Substitutions in an antibody Fv against CyaY

The target is the iron-sulfur cluster assembly protein CyaY from Burkholderia cenocepacia.

Target sequence: MSDTEYLARAEAVLAAVERTVDVANDGDHDIDLERNGSVLTLTFENGSKIIVNLQPPMKEVWIAAKAGGFHYRFIDGEWRDTRTGTEFFSALTDYATQQAGLPITFSA

Starting Fv, with heavy (HC) and light (LC) chains each numbered sequentially: VH: QVQLVQSGAEVKKPGASVKVSCKASGYTFTDYAHHWVRQAPGQGLEWMGYIFPLFDLIKYNEKFRGKATMTSDTSASTAYMELSSLRSDDTAVYYCARGLDGFVVAAYWGQGTTVTVSS VL: DIVMTQSPSTLSASVGDRVTITCKASQDINGYLAWYQQKPGKAPKLLISDATYLQSGVPSRFSGSGSGTEFTLTISSLQPDDFATYFCQQYFTIPYTFGQGTKLEIK

Predicted starting complex, target first:
């Protein structure tokens, strides 16, 4: 995967996360989004955080959450956890739901 | 400038405990995992665990479960490791290290703390 | 635990030689491998992360390669400053195990 293709696909991940949070905030959620370059920080009402970060040198997308640090590569049309194979948006859904205390579903 | 300064050498008797400190400067302490690595005399390196204050996350190598306790004082930008019930085979240099980009291992190292356990 | 096996354990070489050190993991580690250099009485120094990514300030004569279970550190033309012990480490899964080390000695 070229650097240009990586950036396009990885930026689409950040955009999808932002879009999901915007929709959730129209409902029952109050999630603060902060974007600083390639780093997207979600802060939940209880003050806990999730960080989604791009890693261009390794062509990865990272999640840092209370559950730990998780790394994703684009494999067969999806972003997959390099250790477990878990799909990115499914995993982020789990981590965010646990930390927010309210269900939130992320999708591409 | 990233810097990790560890407490000085310790000589202990078997059965005692020791607490090694690792004071961080030049970065936001809570934003990185801090790893502990030991090296027995003439031996290789052994990963002991990490503490990541931002997430209240501590992971241990199971080999050191019950032997080592990792804590931190975020107001002092300091990581600690306490070794309990010391034995002669706990004699080693103990290093703290900061992760490269959060969780990634061991980019910036303290100078090491020699712990000697002898009767 | 993932076992990391380095070879050789000791290597004698001359200035100017091309040196290769290998590290074998007991299972696939997805390229989550670091190389460190350690000199007597000093902390280890990170040379390479993610199997191939050269750290800032490390001379370009150092390179890493490999994937899956086999990885190599290469020094293209050995310099006097390169006589040290070298360690690989996997950080794919806890515990983040090191290889036993390779001592690179002057011939």

Binding has not been measured, and every structure and effect described here comes from computational prediction.

The first trial combines HC F55->I and HC V104->I. HC F55, in CDR-H2, rests against target A64, A65 and K66, while HC V104, in CDR-H3, has no regular partner. The pair is predicted to be very harmful, and the parent sequence, the best design so far, stays as it is. The variant cannot be placed reliably on the target, so the cause is unclear.

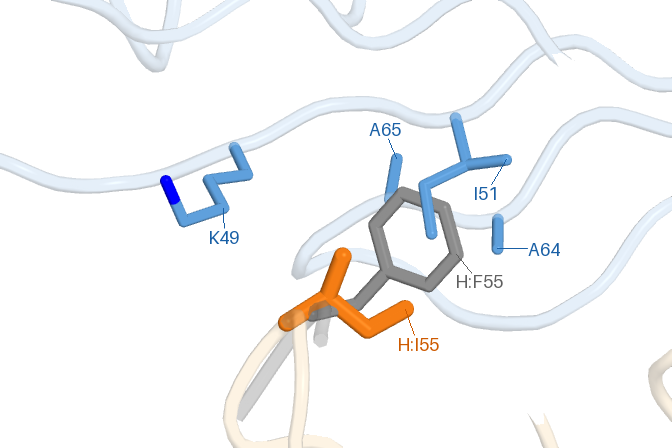
HC F55->I near target K49, I51, A64 and A65, with the old binder overlaid on the new pose, the old side chain gray, the new one orange and target residues blue. Each close-up shows one of several predicted models, with close polar atoms joined by dashes; the text counts only contacts that most of the models share.

LC F92->Q changes a CDR-L3 residue that lies against target R83 and hydrogen bonds to it through its own backbone. Predicted affinity is about the same, and the substitution is not kept. Glutamine retains the backbone bond but loses the packing, and some HC contacts shift, which suggests the ring contributes little.

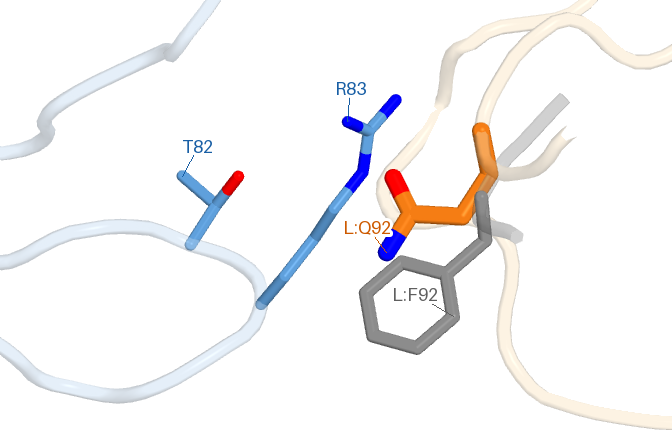
LC F92->Q beside target T82 and R83.

Next come HC D101->L, LC N30->D and LC Y53->N. HC D101 in CDR-H3 touches target W62, LC N30 in CDR-L1 hydrogen bonds to the backbone of target T82, and LC Y53 in CDR-L2 sits on target P57. The set is predicted to be harmless but no help, and is left behind. The leucine reaches target V39, I51 and N53, the aspartate forms a salt bridge with target R73, and the asparagine stays on P57. Losses elsewhere, including the backbone bond from LC Y91 to target R83, may cancel these gains.

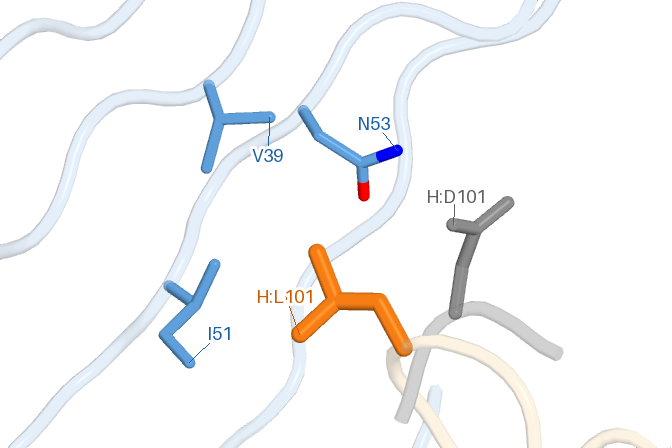
HC D101->L with target V39, I51 and N53, the old binder overlaid on the new pose.

HC F103->N and LC F92->E replace two rings, the first in CDR-H3 against target A64, G68 and G69, the second against target R83. Predicted affinity decreases sharply, and both are dropped. No dependable pose emerges. Stripping a ring from that flat alanine and glycine surface is a plausible cost, but the glutamate could also be responsible.

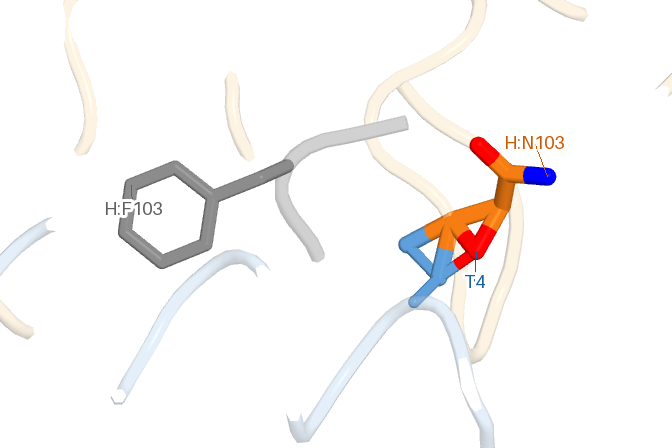
HC F103->N with target T4, the old binder overlaid on the new pose.

LC F92->H alters the ring beside target R83 on its own. This variant is expected to be a weaker binder and is discarded. Its placement is uncertain, so contacts cannot explain why histidine fares worse than glutamine.

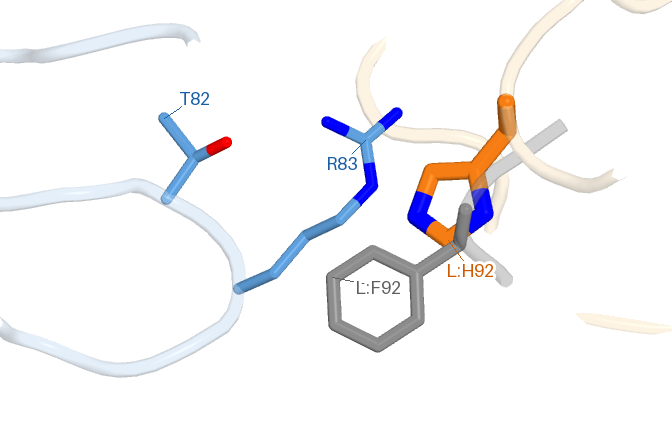
LC F92->H beside target T82 and R83.

Another trial joins HC D101->L, HC V104->L and LC N30->Q. The aspartate touches target W62, the valine has no consistent contact, and the asparagine bonds to the target T82 backbone. The result is far inferior by the score and is rejected, with no trustworthy pose to inspect. Since HC L101 is tolerated in the earlier combination, suspicion leans toward the other two substitutions.

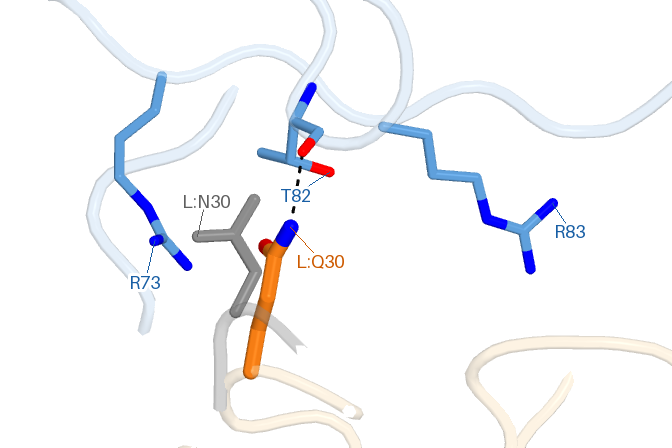
LC N30->Q among target R73, T82 and R83.

HC D101->N removes the charge from the residue touching target W62. Predicted binding hardly moves, and the parent sequence stands. Asparagine keeps that contact, so the negative charge seems dispensable here.

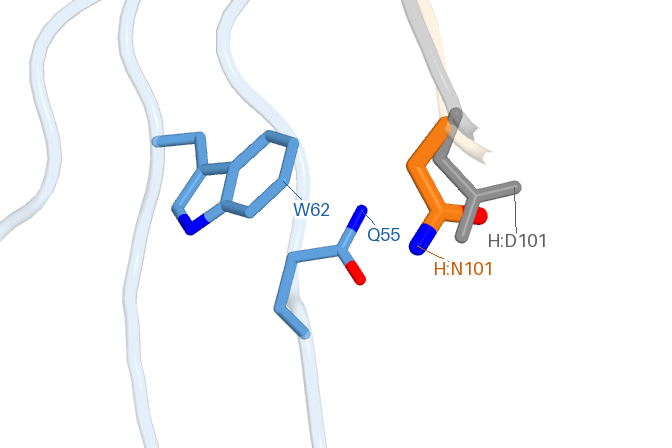
HC D101->N next to target Q55 and W62.

HC F55->V and HC D101->R change the ring on target A64, A65 and K66 and the aspartate on W62. Together they are predicted to be harmless, though neither is adopted. The valine meets target K49, I51 and A64, and the arginine backbone bonds to target Q55. HC F52 and L54 also settle onto the target, perhaps offsetting the loss of backbone bonds from LC Y91 and F92 to target R83.

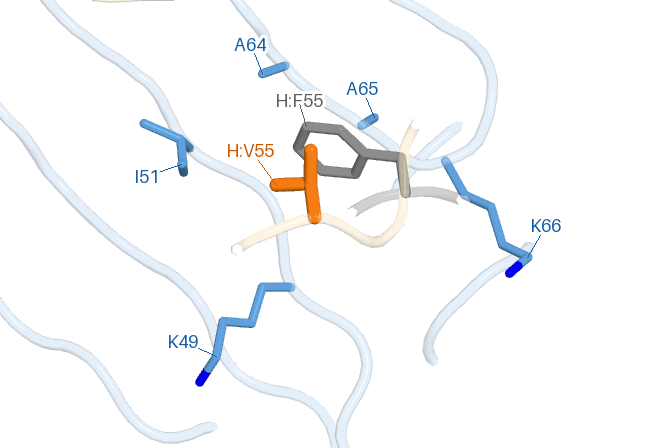
HC F55->V with target K49, I51, A64, A65 and K66.

HC F55->V is then paired with HC V104->D, replacing the same ring and the valine that lacks a partner. Predicted affinity increases greatly, and this becomes the parent sequence. HC D104 hydrogen bonds to target H71 and forms a salt bridge with target R83. HC V55 fits against target K49, I51, A64 and A65, HC F52 and L54 gain packing, and HC D56 pairs with target K66. An acid facing histidine and arginine is the likeliest source of the gain, although neither substitution is tested alone.

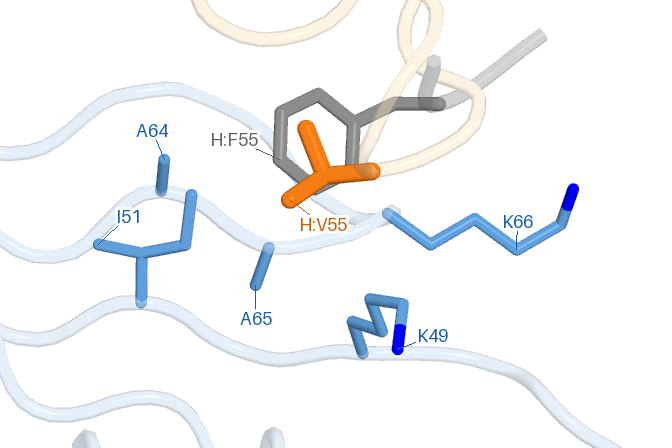
HC F55->V and the surrounding target residues K49, I51, A64, A65 and K66.

LC N30->V replaces an asparagine that now hydrogen bonds to target R73 as well as the T82 backbone. The variant is level by the score and is not retained. Valine only grazes those residues, so the asparagine's bonds appear to bring little net benefit, as is common where water can compete.

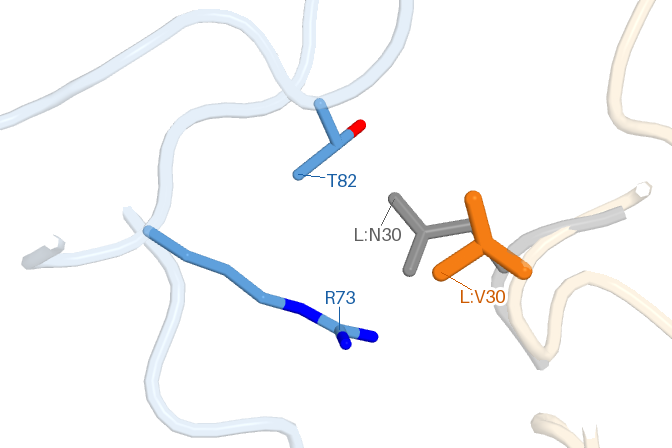
LC N30->V beside target R73 and T82.

LC G31->E and LC T93->D put acids at CDR-L1 and CDR-L3 positions that have no lasting target contact. The pair is predicted to diminish binding, leaving the parent sequence unchanged. LC E31 forms a salt bridge with target R73, but LC D93 finds no partner, and HC F52 and F103 lose contact with target A64 and H71, respectively. The new charge pair may not repay the lost packing.

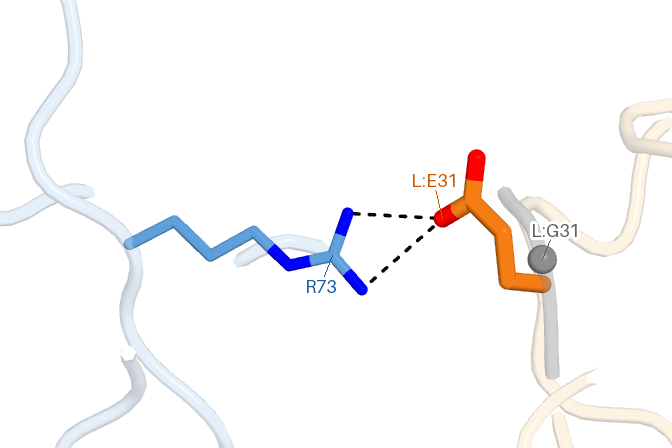
LC G31->E with target R73.

The next trial makes LC Y32->E, LC D50->F and LC Y96->L, one in each light-chain loop. LC Y32 hydrogen bonds to target E60 and T82 and leans on H71, LC D50 touches target M58, and LC Y96 just brushes target R83. This is expected to be a much weaker binder and is set aside. There is no reliable pose. LC Y32 has the most to lose, and a glutamate there might repel target E60, but the three effects cannot be separated.

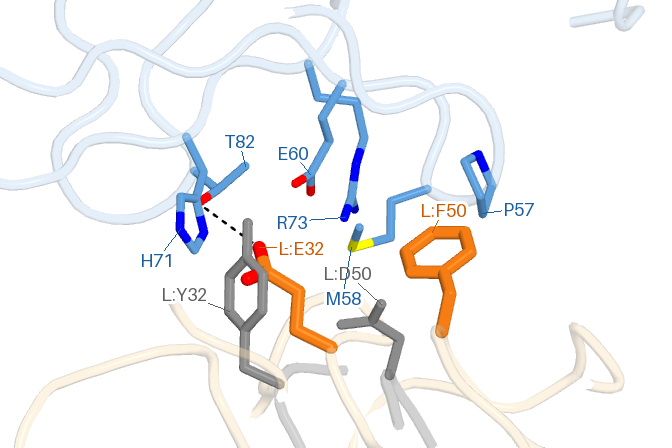
LC Y32->E and LC D50->F with target P57, M58, E60, H71, R73 and T82.

HC G102->F, in CDR-H3, is combined with LC G31->E and LC T93->D. None of the old residues holds a steady contact. The set is predicted to boost binding, and all three enter the parent sequence. HC F102 covers target V39, I51 and N53, LC E31 pairs with target R73, and LC D93 now lies against target R83 in a salt bridge. Because the two acids alone are unfavorable, the phenylalanine makes the difference, probably by burying a largely nonpolar patch of the target's sheet.

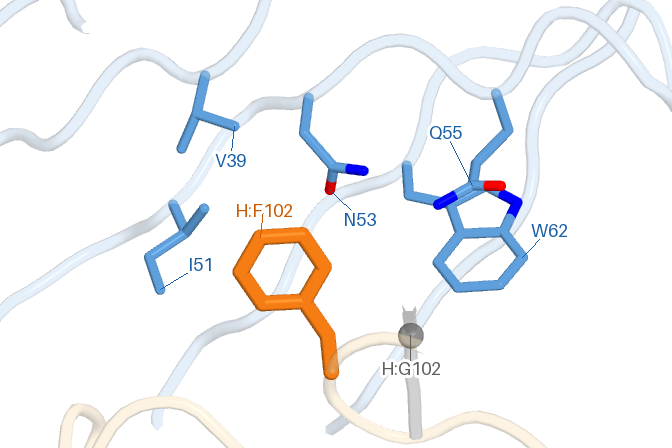
HC G102->F with target V39, I51, N53, Q55 and W62.

LC N30->V is tried in this background, where the asparagine only skims target R73 and T82. Predicted affinity increases slightly, and the valine is carried forward. It touches the same residues just as lightly, so the contacts do not explain the small gain.

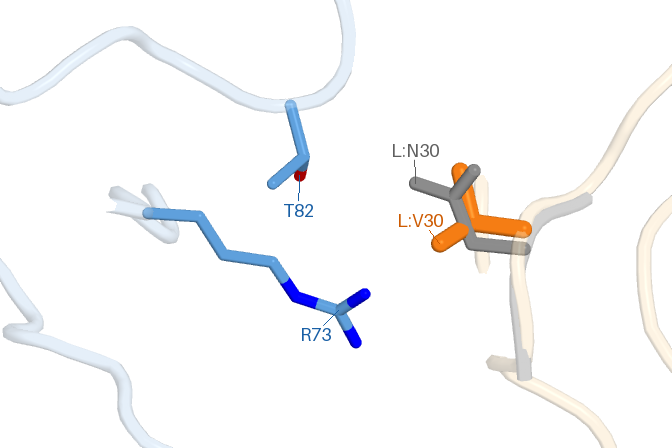
LC N30->V near target R73 and T82.

HC D101->F, HC F102->N and LC Y53->F follow. The aspartate lies on target Q55 and W62, the phenylalanine on V39, I51 and N53, and the tyrosine on P57. The combination is predicted to be harmful and is not taken up. HC F101 takes over target V39 and N53 but misses I51, HC N102 turns to target W62, and LC F53 spans target P57 and M58. Moving the ring along the loop may cover the patch less well, and LC D93 also loses its hold on target R83.

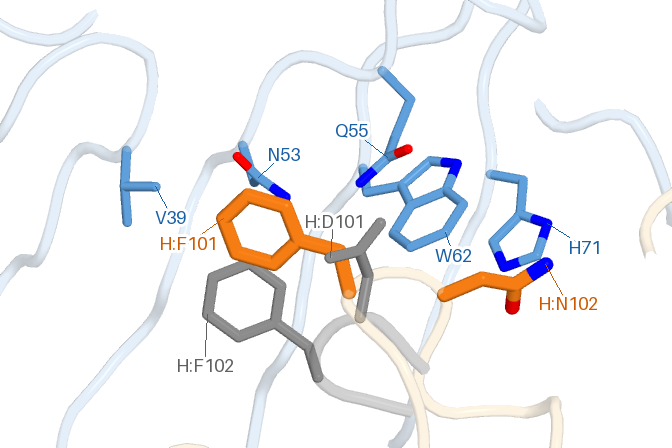
HC F102->N and HC D101->F with target V39, N53, Q55, W62 and H71, the old binder overlaid on the new pose.

HC F102->G, HC D104->V and LC V30->N restore three starting residues. They replace the ring on target V39, I51 and N53, the acid bonded to H71, and the valine near R73 and T82. Predicted affinity decreases steeply, so the parent sequence holds. LC N30 bonds to the target T82 backbone again, but HC G102 and V104 scarcely reach the target. Given the small effects seen at LC 30, the CDR-H3 changes probably account for most of the loss.

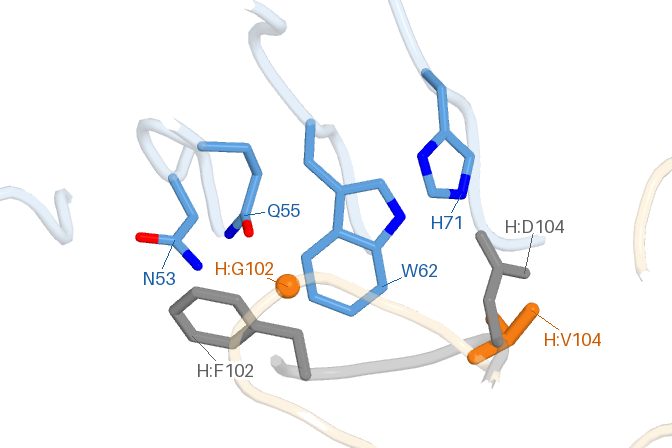
HC F102->G and HC D104->V with target N53, Q55, W62 and H71, the old binder overlaid on the new pose.

HC F102->L and LC D93->T change that same ring and the acid paired with target R83. Predicted binding is essentially unchanged, and neither is kept. The leucine contacts target N53 and W62, while the threonine has no regular partner. LC Y32 and Y91 pick up contacts with target R83, which may compensate, and leucine may supply enough nonpolar bulk at HC 102.

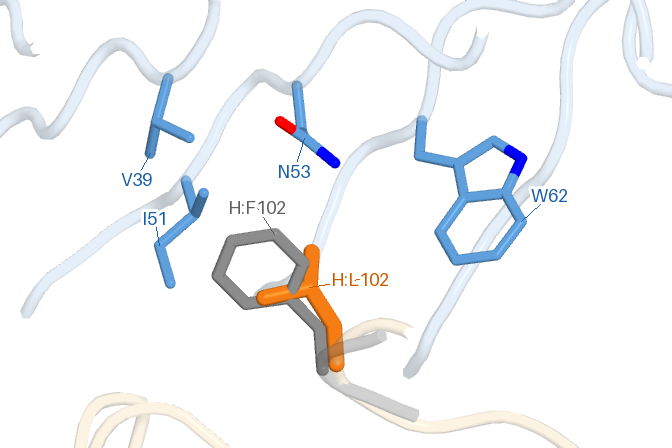
HC F102->L with target V39, I51, N53 and W62.

The best design overall carries HC F55->V, G102->F and V104->D with LC N30->V, G31->E and T93->D. It is far superior to the start by the score, and its interface is predicted with confidence.

Final sequence: VH: QVQLVQSGAEVKKPGASVKVSCKASGYTFTDYAHHWVRQAPGQGLEWMGYIFPLVDLIKYNEKFRGKATMTSDTSASTAYMELSSLRSDDTAVYYCARGLDFFDVAAYWGQGTTVTVSS VL: DIVMTQSPSTLSASVGDRVTITCKASQDIVEYLAWYQQKPGKAPKLLISDATYLQSGVPSRFSGSGSGTEFTLTISSLQPDDFATYFCQQYFDIPYTFGQGTKLEIK

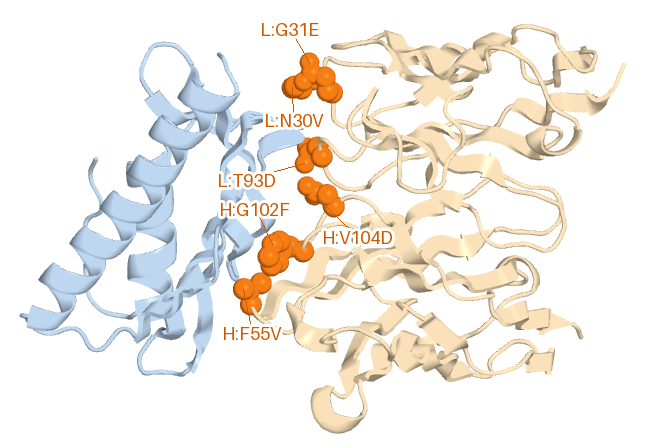
The final complex, with the target pale blue, the binder pale orange and side chains that differ from the start as orange spheres.

The predictions favor a binder that lays CDR-H3 across the target's sheet. HC 102 wants a large nonpolar side chain, with phenylalanine covering target V39, I51 and N53 and leucine apparently acceptable. The HC F103 ring sits on target W62, A64, G69 and H71. Aspartate is favored at HC 104, where it bonds to target H71, together with valine at HC 55 against target K49, I51, A64 and A65.

On the light chain, the favored design keeps LC Y32 bonded to target E60 and T82. Acids at LC 31 and 93 complement target R73 and R83, but they are unfavorable as a pair while HC 102 is glycine, and LC D93 looks replaceable. HC 101 and LC 30 accept several kinds of side chain. The predictions argue against histidine at LC 92 and, less certainly because the substitutions come in groups, against aliphatic residues at HC 104, glycine or asparagine at HC 102, and replacing the rings of HC F103 or LC Y32 with smaller polar groups.